The site on this target, a bacterial DUF433 domain-containing protein, sets a mixed chemical problem. Exposed tryptophans and a few aliphatic side chains ask to be covered by nonpolar groups, but they sit among arginines, aspartates and a glutamate that lose water when a binder covers them and need polar or charged partners in return. A binder must therefore place grease and charge side by side. The binder here is an antibody Fv, with a heavy chain (prefix H:) and a light chain (prefix L:); target residues carry no prefix. Numbering runs sequentially along each chain as shown. Structures and binding outcomes alike are computed estimates derived from predicted interfaces, and nothing here has been measured.

Target sequence: MAVAVQKMKVHPYIVKHKGVCGGRSIIDGTRIPVWSLIKWYKLGMSLEDIIRDFPQLPPSHIHDAFSYYYDHQEEIESDIQENDNESYFRKMINEKVVS

Starting antibody: VH: QVQLQQSGADLVRPGASVKLSCTASGFTYTSLLMHWVKQRPEQGLEWIGRILMKKGVTKYAPKFQDKATLTADTSSNTAYLQLSSLTSEDTAVYYCGRGIQFSSWGQGTTLTVSS VL: DIVMTQSQKLMSTSVGDRVSITCKASQIDLFGVAWYQQKPGQSPKPLIYLISNRYTGVPDRFTGSGSGTDFTLTINNVQSDDLADYFCLQNMFYPLTFGAGTKLELK

The two are predicted to dock like this:
């Protein structure tokens, strides 16, 4: 009897938690959002230099964040744009007041 | 492991300009992120800005937008802070710092602006 | 700008004590909070990054903690060599901002 292999897009180190970074995707066990790492990369930092700047994180976690980005580009691009926008700060302030 | 060596102390007159340097050693990097910080006893530590040395992409604190110019020479792994139209308010110790986390700091350069 | 407030400018302690230095952000949940030690005439020395991670060579009696807007550097078993100024930094949002510092001195 052959065991069926189900192919899934899985990002085991990327999670979302209510109340952490506005519910945005983060590296599990941290408050580091995926969008922040991608922003540094887009500004010209190499992946290796980003990994070096987070020495307590296994490189697999940062690589998984990049893998997640490529699978969820609209989400992360929107997060980058929102972070550089005054409306993002207003949204975060409103969420703080509600909670 | 990264070591940051800053240029020596400087004494300059009001109205002049000065260019401070920070040279990195310890490994090869072409995308080094370098920050600059001003320290005065009453003002504490103030972030001036940062530069991504390979591309020359800069960001400045609004307070320093018209005071400071950040440049870099990647062939020598050296970042520069140019301060213009110097006044007594520019008298301070200036530090460079490396990386997203500010993981390495230079020894500081004392700038004195005096007539 | 995010203001980082260290409400205690000066703390007096004794060797062997436990000291907690606080830093409060004016705005929302931060992840990029670091701590630095500075002695007179020296550059800041990195202690803690990303709230709770010690740099290599930092004694484990230094611990960082916190969440939301409230962050703490704790020094257990204070040594005379630990007498210095201590600064927090937030490095998430431009402009980067430092706390005003807390000076730790002997009683």
């Amino acid at each position: 009897m052959a065991v069926a292999v189900q192919k899934m897009k899985v990002h085991p180190y990327i999670v979302k938690h209510k109340g952490v970074c506005g519910g945005r995707s983060i590296i599990d066990g941290t408050r580091i959002p995926v969008w922040s790492l991608i922003k540094w990369y887009k500004l010209g930092m190499s992946l290796e230099d980003i990994i070096r700047d987070f020495p307590q994180l296994p490189p697999s976690h940062i690589h998984d964040a990049f893998s997640y980005y490529y699978d969820h580009q609209e989400e992360i691009e929107s997060d980058i744009q929102e972070n550089d926008n005054e409306s993002y700060f207003r949204k975060m302030i409103n969420e703080k007041v509600v909670s | 492991q990264v070591q940051l060596q800053q240029s020596g102390a400087d004494l300059v007159r009001p109205g002049a300009s000065v260019k401070l340097s920070c040279t990195a050693s310890g490994f090869t990097y072409t995308s080094l992120l370098m920050h600059w910080v001003k320290q005065r006893p009453e003002q504490g530590l103030e972030w001036i800005g940062r530069i991504l040395m390979k591309k020359g992409v800069t960001k400045y604190a609004p307070k320093f937008q018209d005071k400071a110019t950040l440049t870099a020479d990647t062939s020598s792994n050296t970042a520069y802070l140019q301060l213009s139209s110097l006044t007594s308010e520019d008298t301070a110790v200036y530090y460079c710092g490396r990386g997203i986390q500010f993981s390495s700091w230079g020894q500081g350069t004392t700038l004195t602006v005096s007539s | 700008d995010i203001v980082m407030t260290q409400s205690q400018k000066l703390m007096s302690t004794s060797v062997g004590d436990r000291v907690s230095i606080t830093c409060k952000a004016s705005q929302i949940d931060l992840f990029g909070v670091a701590w630095y030690q500075q002695k007179p005439g020296q550059s800041p020395k990195p202690l803690i990054y990303l709230i709770s991670n010690r740099y290599t060579g930092v004694p484990d009696r230094f611990t960082g903690s916190g969440s939301g807007t409230d962050f703490t550097l704790t020094i257990n078993n204070v040594q005379s060599d630990d007498l210095a100024d201590y600064f927090c930094l937030q490095n998430m949002f431009y402009p980067l901002t430092f706390g005003a510092g807390t000076k730790l001195e002997l009683k």

Helical residues W35, S36, K39, W40, L43, D49, R52, D53, N83, E86, S87 and R90 form much of the site, joined by loop residues around C21 to R24, R31 to P33, G44 to M45 and F54 to Q56. In the starting model, H:I100 in CDR-H3 packs among W40, M45, D53 and F54, H:L52 in CDR-H2 covers L43 and M45, and L:F31 in CDR-L1 rests on C21, R31 and P33. Each design below edits the current lead, and its edits are carried forward only if it is predicted to bind better than that lead.

### Design 1: L:F31H

The edit L:F31H, in CDR-L1, is predicted to be tolerated, with binding about level with the starting antibody, which remains the current lead. The phenylalanine packs on C21, R31 and P33; the histidine packs on R31, I32 and P33. Nearby, L:M92 gains contact with W35 while L:D29 loses its salt bridge with R31. Histidine is still a flat ring, which may be why much of the packing survives.

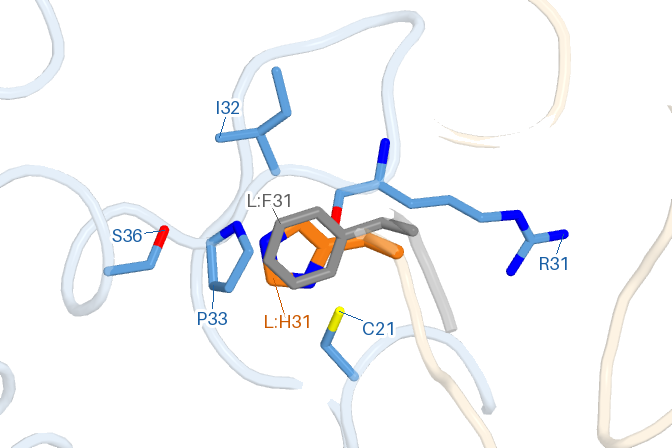
L:F31H in close-up, with the old side chain in gray, the new one in orange, and target residues C21, R31, I32, P33 and S36 in blue. The close-ups each come from a single predicted structure, whose polar contacts are dashed; the text goes by what most predictions agree on, which may be fewer bonds.

### Design 2: L:F31P

With the edit L:F31P at the same CDR-L1 position, the model sees essentially no change in affinity, and the current lead stays as it was. Proline packs on P33 and W35, giving up C21 and R31. The whole pose shifts: L:M92 reaches W35 and W40 and L:F93 reaches N83, while H:L33 leaves W40 and the L:D29 salt bridge with R31 is lost. These gains and losses may roughly offset each other.

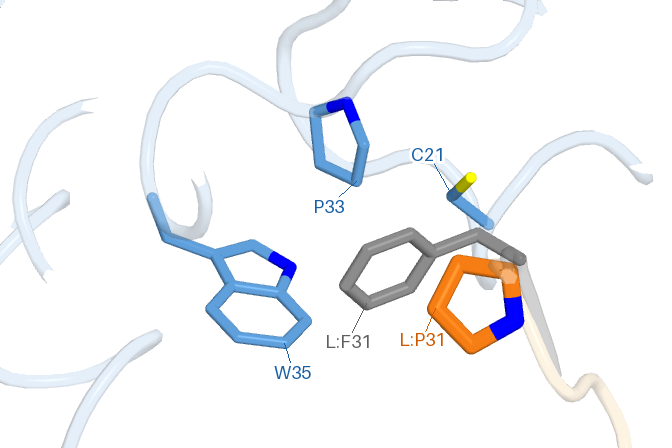
L:F31P in close-up, with the old binder laid onto the new pose, beside target residues C21, P33 and W35.

### Design 3: L:Y94D

The edit L:Y94D, in CDR-L3, is predicted to be advantageous, and it becomes part of the current lead. The tyrosine makes only a marginal contact with W40, and the aspartate makes no steady contact with the target at all. Elsewhere, H:R50 now packs on W40 and L:F93 on N83. Little is lost with the tyrosine, but these contacts do not really explain the gain.

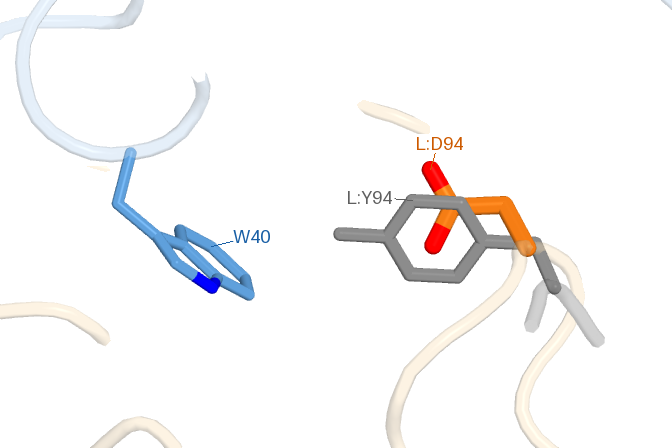
L:Y94D in close-up, beside target residue W40.

### Design 4: L:R54K

The edit L:R54K, in CDR-L2, leaves predicted affinity about where it was, so it is not carried forward. The arginine only grazes Q56; with lysine in place, the residue's backbone hydrogen-bonds to Q56, and L:F31 picks up contact with W35. Both side chains are long and positively charged, so a small effect is unsurprising.

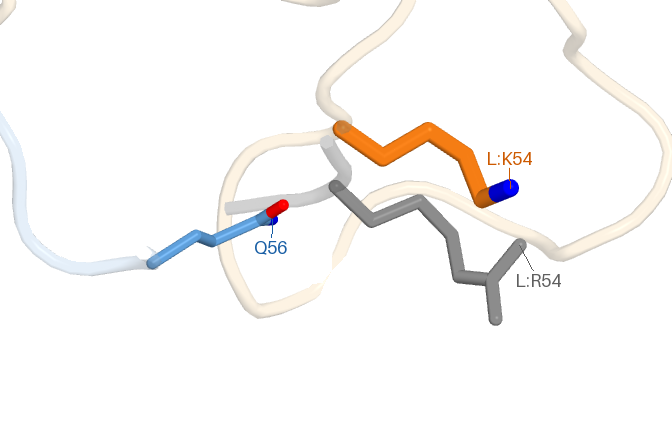
L:R54K in close-up, beside target residue Q56.

### Design 5: H:L52W

The edit H:L52W, in CDR-H2, is predicted to be severely damaging, and the current lead stands. The leucine packs on G44 and M45, and the tryptophan still finds L43 and M45. The cost appears around it: H:S31 loses a backbone hydrogen bond to D49, and both H:L33 and H:R50 lose their packing on W40. A likely reading is that the much larger side chain does not fit here without displacing its neighbors.

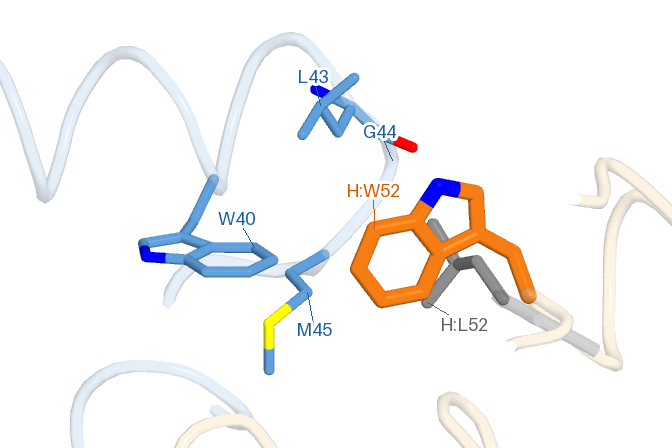
H:L52W in close-up, beside target residues W40, L43, G44 and M45.

### Design 6: H:S31A + H:L52F + H:K55R + H:G99T

The four edits H:S31A, H:L52F, H:K55R and H:G99T, spread over the three heavy-chain CDRs, together bring a large predicted loss and are dropped. H:S31 hydrogen-bonds to D49 and to the backbone of S46, and its own backbone also bonds to D49; alanine keeps no steady contact. Phenylalanine at 52 packs on L43 and M45 in place of G44 and M45, arginine at 55 touches G44 more weakly than lysine does, and threonine at 99 packs on D53 while H:I100 lets go of it. Alanine's lack of a hydroxyl fits the lost side-chain hydrogen bonds, but the set does not show which edit costs most.

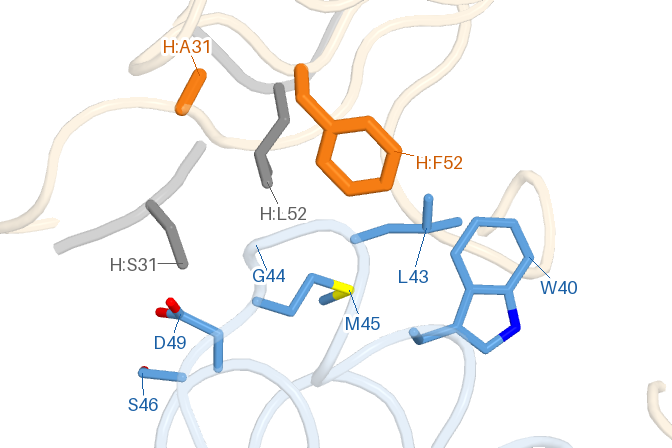
H:L52F and H:S31A in close-up, beside target residues W40, L43, G44, M45, S46 and D49.

### Design 7: H:Y29H + L:F31I + L:I51L + L:F93W

Combining H:Y29H in CDR-H1 with L:F31I, L:I51L and L:F93W in the three light-chain CDRs is predicted to impair binding, and the current lead is kept. H:Y29 packs on D49 and R52, whereas histidine only brushes R52. Isoleucine at L:31 keeps C21, R31 and P33 but loses S36. Position L:51 hardly changes, and tryptophan at L:93 adds E86 to the existing N83 contact. The smaller side chains at H:29 and L:31 may cover less of the target, though the edits cannot be judged separately.

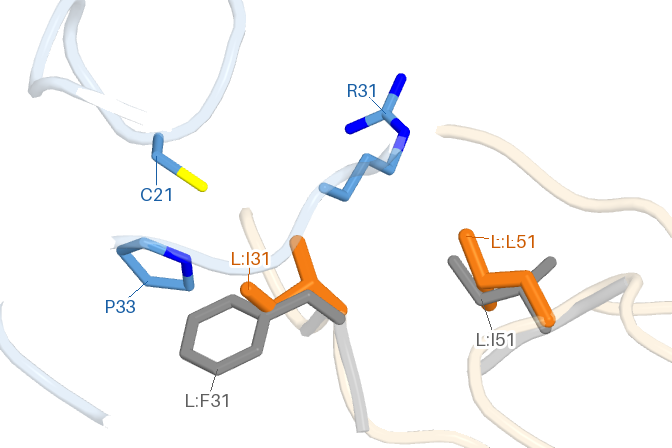
L:F31I and L:I51L in close-up, with the old binder laid onto the new pose, beside target residues C21, R31 and P33.

### Design 8: H:L32P + H:F102L + L:G32A + L:F93Q

The set H:L32P in CDR-H1, H:F102L in CDR-H3, L:G32A in CDR-L1 and L:F93Q in CDR-L3 is more likely to bind, by the model, and all four edits join the current lead. Proline at H:32 packs on M45 and D49, where leucine scarcely meets D49. Glutamine at L:93 replaces packing on N83 with a side-chain hydrogen bond to that residue's backbone, and L:F31 gains W35. Neither H:102 nor L:32 touches the target before or after. A polar side chain plausibly suits the polar surroundings of N83, but the gain belongs to the set.

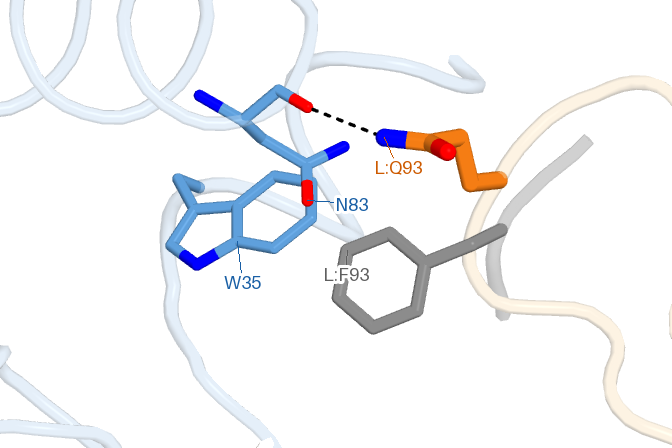
L:F93Q in close-up, beside target residues W35 and N83.

### Design 9: H:P32L + L:L30V + L:A32G + L:M92F

Here H:P32L and L:A32G restore two starting residues, alongside L:L30V in CDR-L1 and L:M92F in CDR-L3. Predicted affinity falls, and the current lead is unchanged. Leucine at H:32 loses the packing on M45 and D49. Phenylalanine at L:92 packs on W35, where methionine lightly touches W35, K39 and N83. H:Q101 also loses its hydrogen bond to the backbone of D53, and L:F31 its contact with W35. The lost contacts fit the decline without assigning it to any one edit.

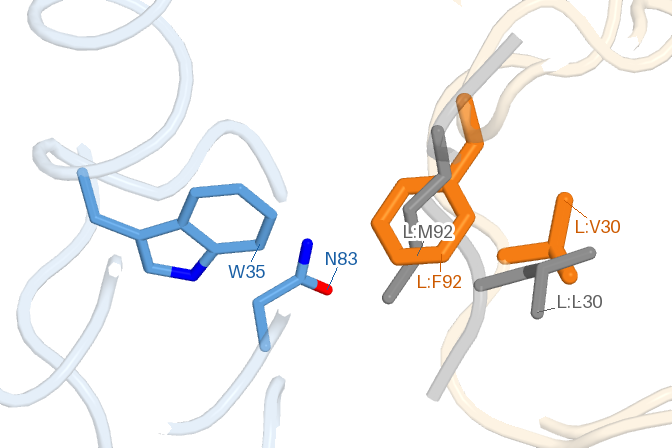
L:M92F and L:L30V in close-up, beside target residues W35 and N83.

### Design 10: H:Y29H + H:I100V + L:F31E + L:N53F

The edits H:Y29H, H:I100V, L:F31E and L:N53F, taken together, are less likely to bind, by the model, than the current lead, which stays in place. Histidine at H:29 has no steady contact where tyrosine packs on R52. Valine at H:100 keeps W40, M45 and D53 but loses F54. Glutamate at L:31 gains a salt bridge with R31 yet gives up packing on W35 and S36, while phenylalanine at L:53 adds T30 to Q56. H:Q101 and L:Y49 also lose hydrogen bonds, to the backbone of D53 and to Q56. One new salt bridge apparently does not repay the combined losses.

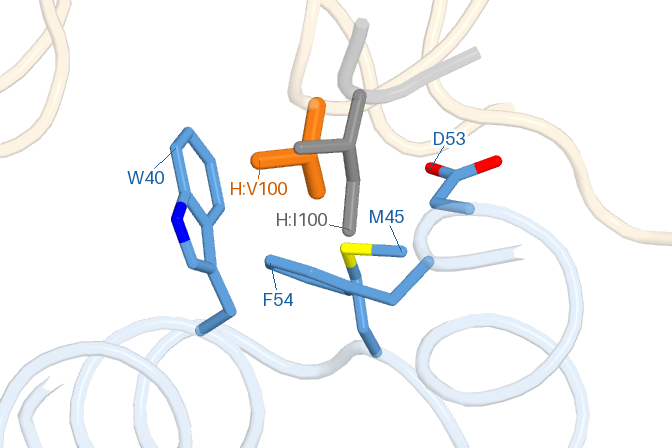
H:I100V in close-up, beside target residues W40, M45, D53 and F54.

### Design 11: L:M92K

The single edit L:M92K, in CDR-L3, is predicted to improve binding and enters the current lead. The methionine makes only light contact with W35, K39 and N83. The lysine packs on W35, forms a salt bridge with E86 and hydrogen-bonds to N83 through its backbone; L:D29 also gains a salt bridge with R24. The positive charge meeting E86 is the likeliest reason.

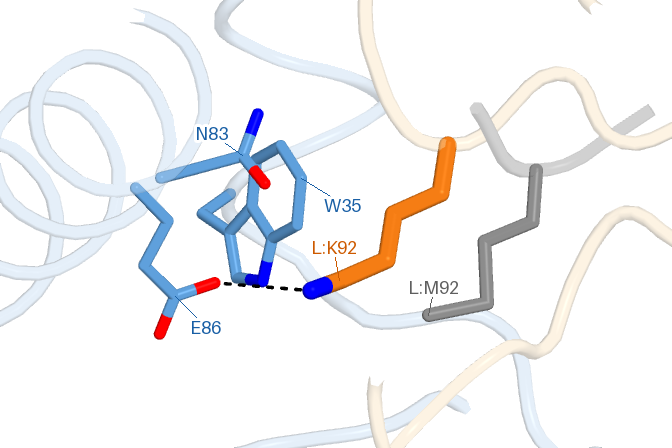
L:M92K in close-up, beside target residues W35, N83 and E86.

### Design 12: H:G99S

The edit H:G99S, in CDR-H3, is predicted to be neutral, and the current lead does not change. Glycine and serine alike only skim D53, and no other contact moves. Serine is small, which fits the lack of effect.

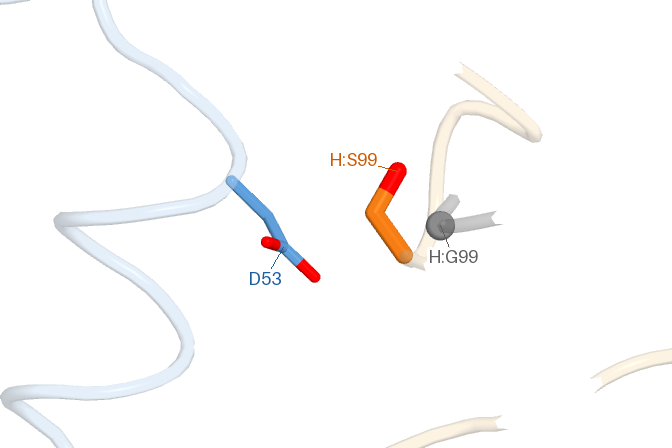
H:G99S in close-up, beside target residue D53.

### Design 13: L:Y49W

For the edit L:Y49W, at a framework position beside CDR-L2, the model gives a predicted loss, so the current lead holds. Tryptophan keeps both the hydrogen bond to Q56 and the packing on it. What goes missing lies elsewhere: the L:D29 salt bridge with R24, L:N53 packing on Q56 and the L:K92 backbone hydrogen bond to N83. The larger ring may disturb its surroundings, though its own contacts do not show this.

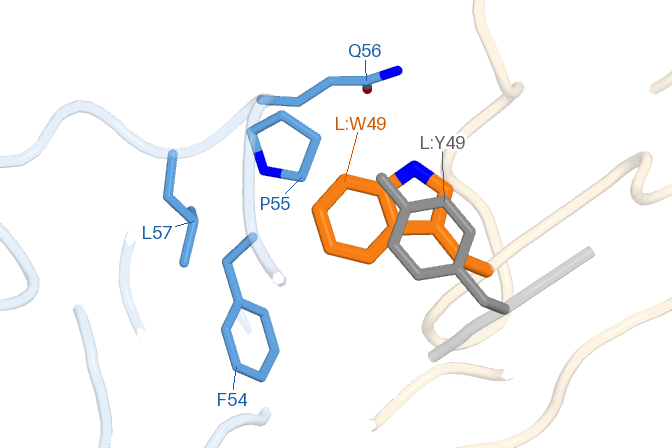
L:Y49W in close-up, beside target residues F54, P55, Q56 and L57.

### Design 14: H:Y29D + H:S31Y + H:P32Q + L:D29F

Three CDR-H1 edits, H:Y29D, H:S31Y and H:P32Q, are joined by L:D29F in CDR-L1, and the combination is predicted to be severely damaging; the current lead remains. Aspartate at H:29 trades packing on D49 and R52 for a salt bridge with R52. Position H:31 has no steady contact either way, and H:32 merely grazes D49 in both. L:D29 bonds to the backbone of G22 and pairs with R24, and phenylalanine can do neither with its side chain, keeping only packing on C21 and G22. That lost polar pairing probably contributes, but its share cannot be isolated.

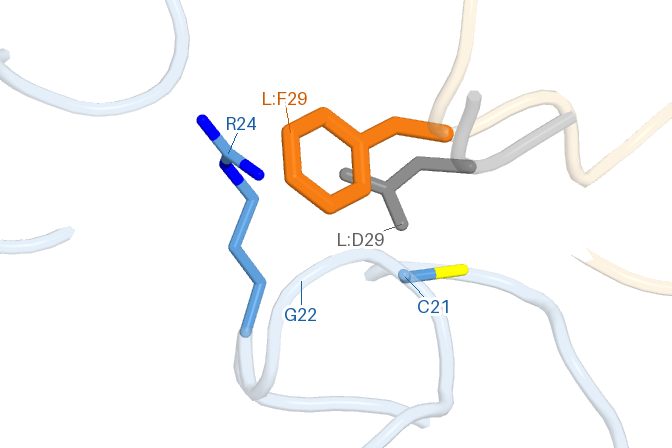
L:D29F in close-up, beside target residues C21, G22 and R24.

### Design 15: H:L52S

The edit H:L52S, in CDR-H2, is predicted to be damaging, and the current lead is retained. Leucine packs on G44 and M45; serine keeps only G44. H:L33 moves from W40 to M45, H:R50 leaves W40, and the L:D29 salt bridge with R24 is lost. Serine is probably too small and polar to replace leucine's nonpolar cover over M45.

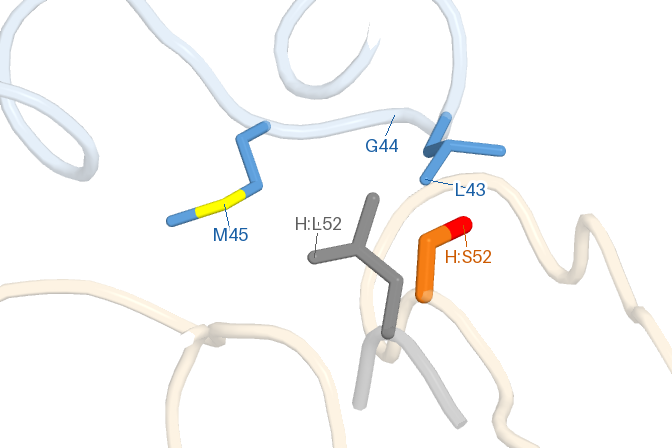
H:L52S in close-up, beside target residues L43, G44 and M45.

### The final design and what the site wants

The best design overall is the lead that emerged from design 11. It combines L:Y94D, H:L32P, H:F102L, L:G32A, L:F93Q and L:M92K, and its predicted affinity is far above that of the starting antibody.

Final antibody: VH: QVQLQQSGADLVRPGASVKLSCTASGFTYTSPLMHWVKQRPEQGLEWIGRILMKKGVTKYAPKFQDKATLTADTSSNTAYLQLSSLTSEDTAVYYCGRGIQLSSWGQGTTLTVSS VL: DIVMTQSQKLMSTSVGDRVSITCKASQIDLFAVAWYQQKPGQSPKPLIYLISNRYTGVPDRFTGSGSGTDFTLTINNVQSDDLADYFCLQNKQDPLTFGAGTKLELK

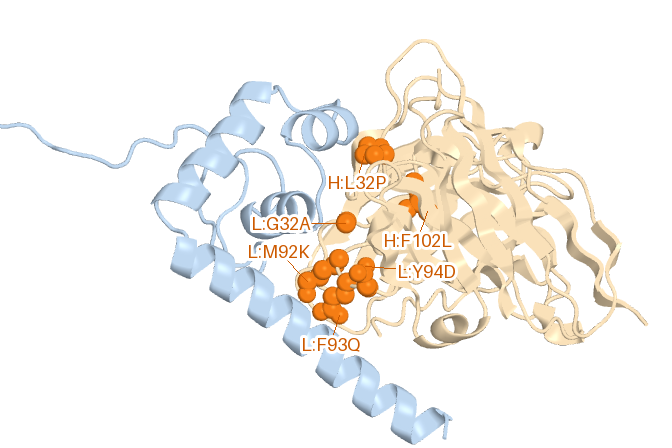
The whole final complex, with the target in pale blue, the binder in pale orange, and side chains that differ from the start shown as orange spheres.

The predictions favor a nonpolar heavy-chain center flanked by polar and charged light-chain contacts. At H:52, facing G44 and M45, they favor a mid-sized aliphatic side chain: leucine outscores both tryptophan and serine as single edits, and phenylalanine appears only in a losing set. H:I100 fills the space between W40, M45, D53 and F54, and its trimming to valine was tried only in company. H:Y29 packs on D49 and R52; every set that replaces it loses, which is suggestive but not proof.

In CDR-L3, the clearest lesson is a lysine at L:92, which can pair with E86 while covering W35. Aspartate at L:94 is also favored over tyrosine, for reasons the contacts leave open, although in the final model its backbone bonds to S87. Glutamine at L:93 hydrogen-bonds to N83 and E86, but its benefit was seen only within a set.

In CDR-L1, an acidic L:D29 suits R24, though its replacement was never tested alone. L:F31 covers C21, R31, P33, W35 and S36, yet histidine and proline were tolerated there in the starting antibody, so an aromatic ring is not strictly required. At L:49, tyrosine is preferred to tryptophan for contacting Q56. H:99 accepts serine as readily as glycine.

What the predictions advise against is oversized or small polar replacements at H:52 and extra bulk at L:49. They also urge caution in giving up the charged pairings with R24 and E86.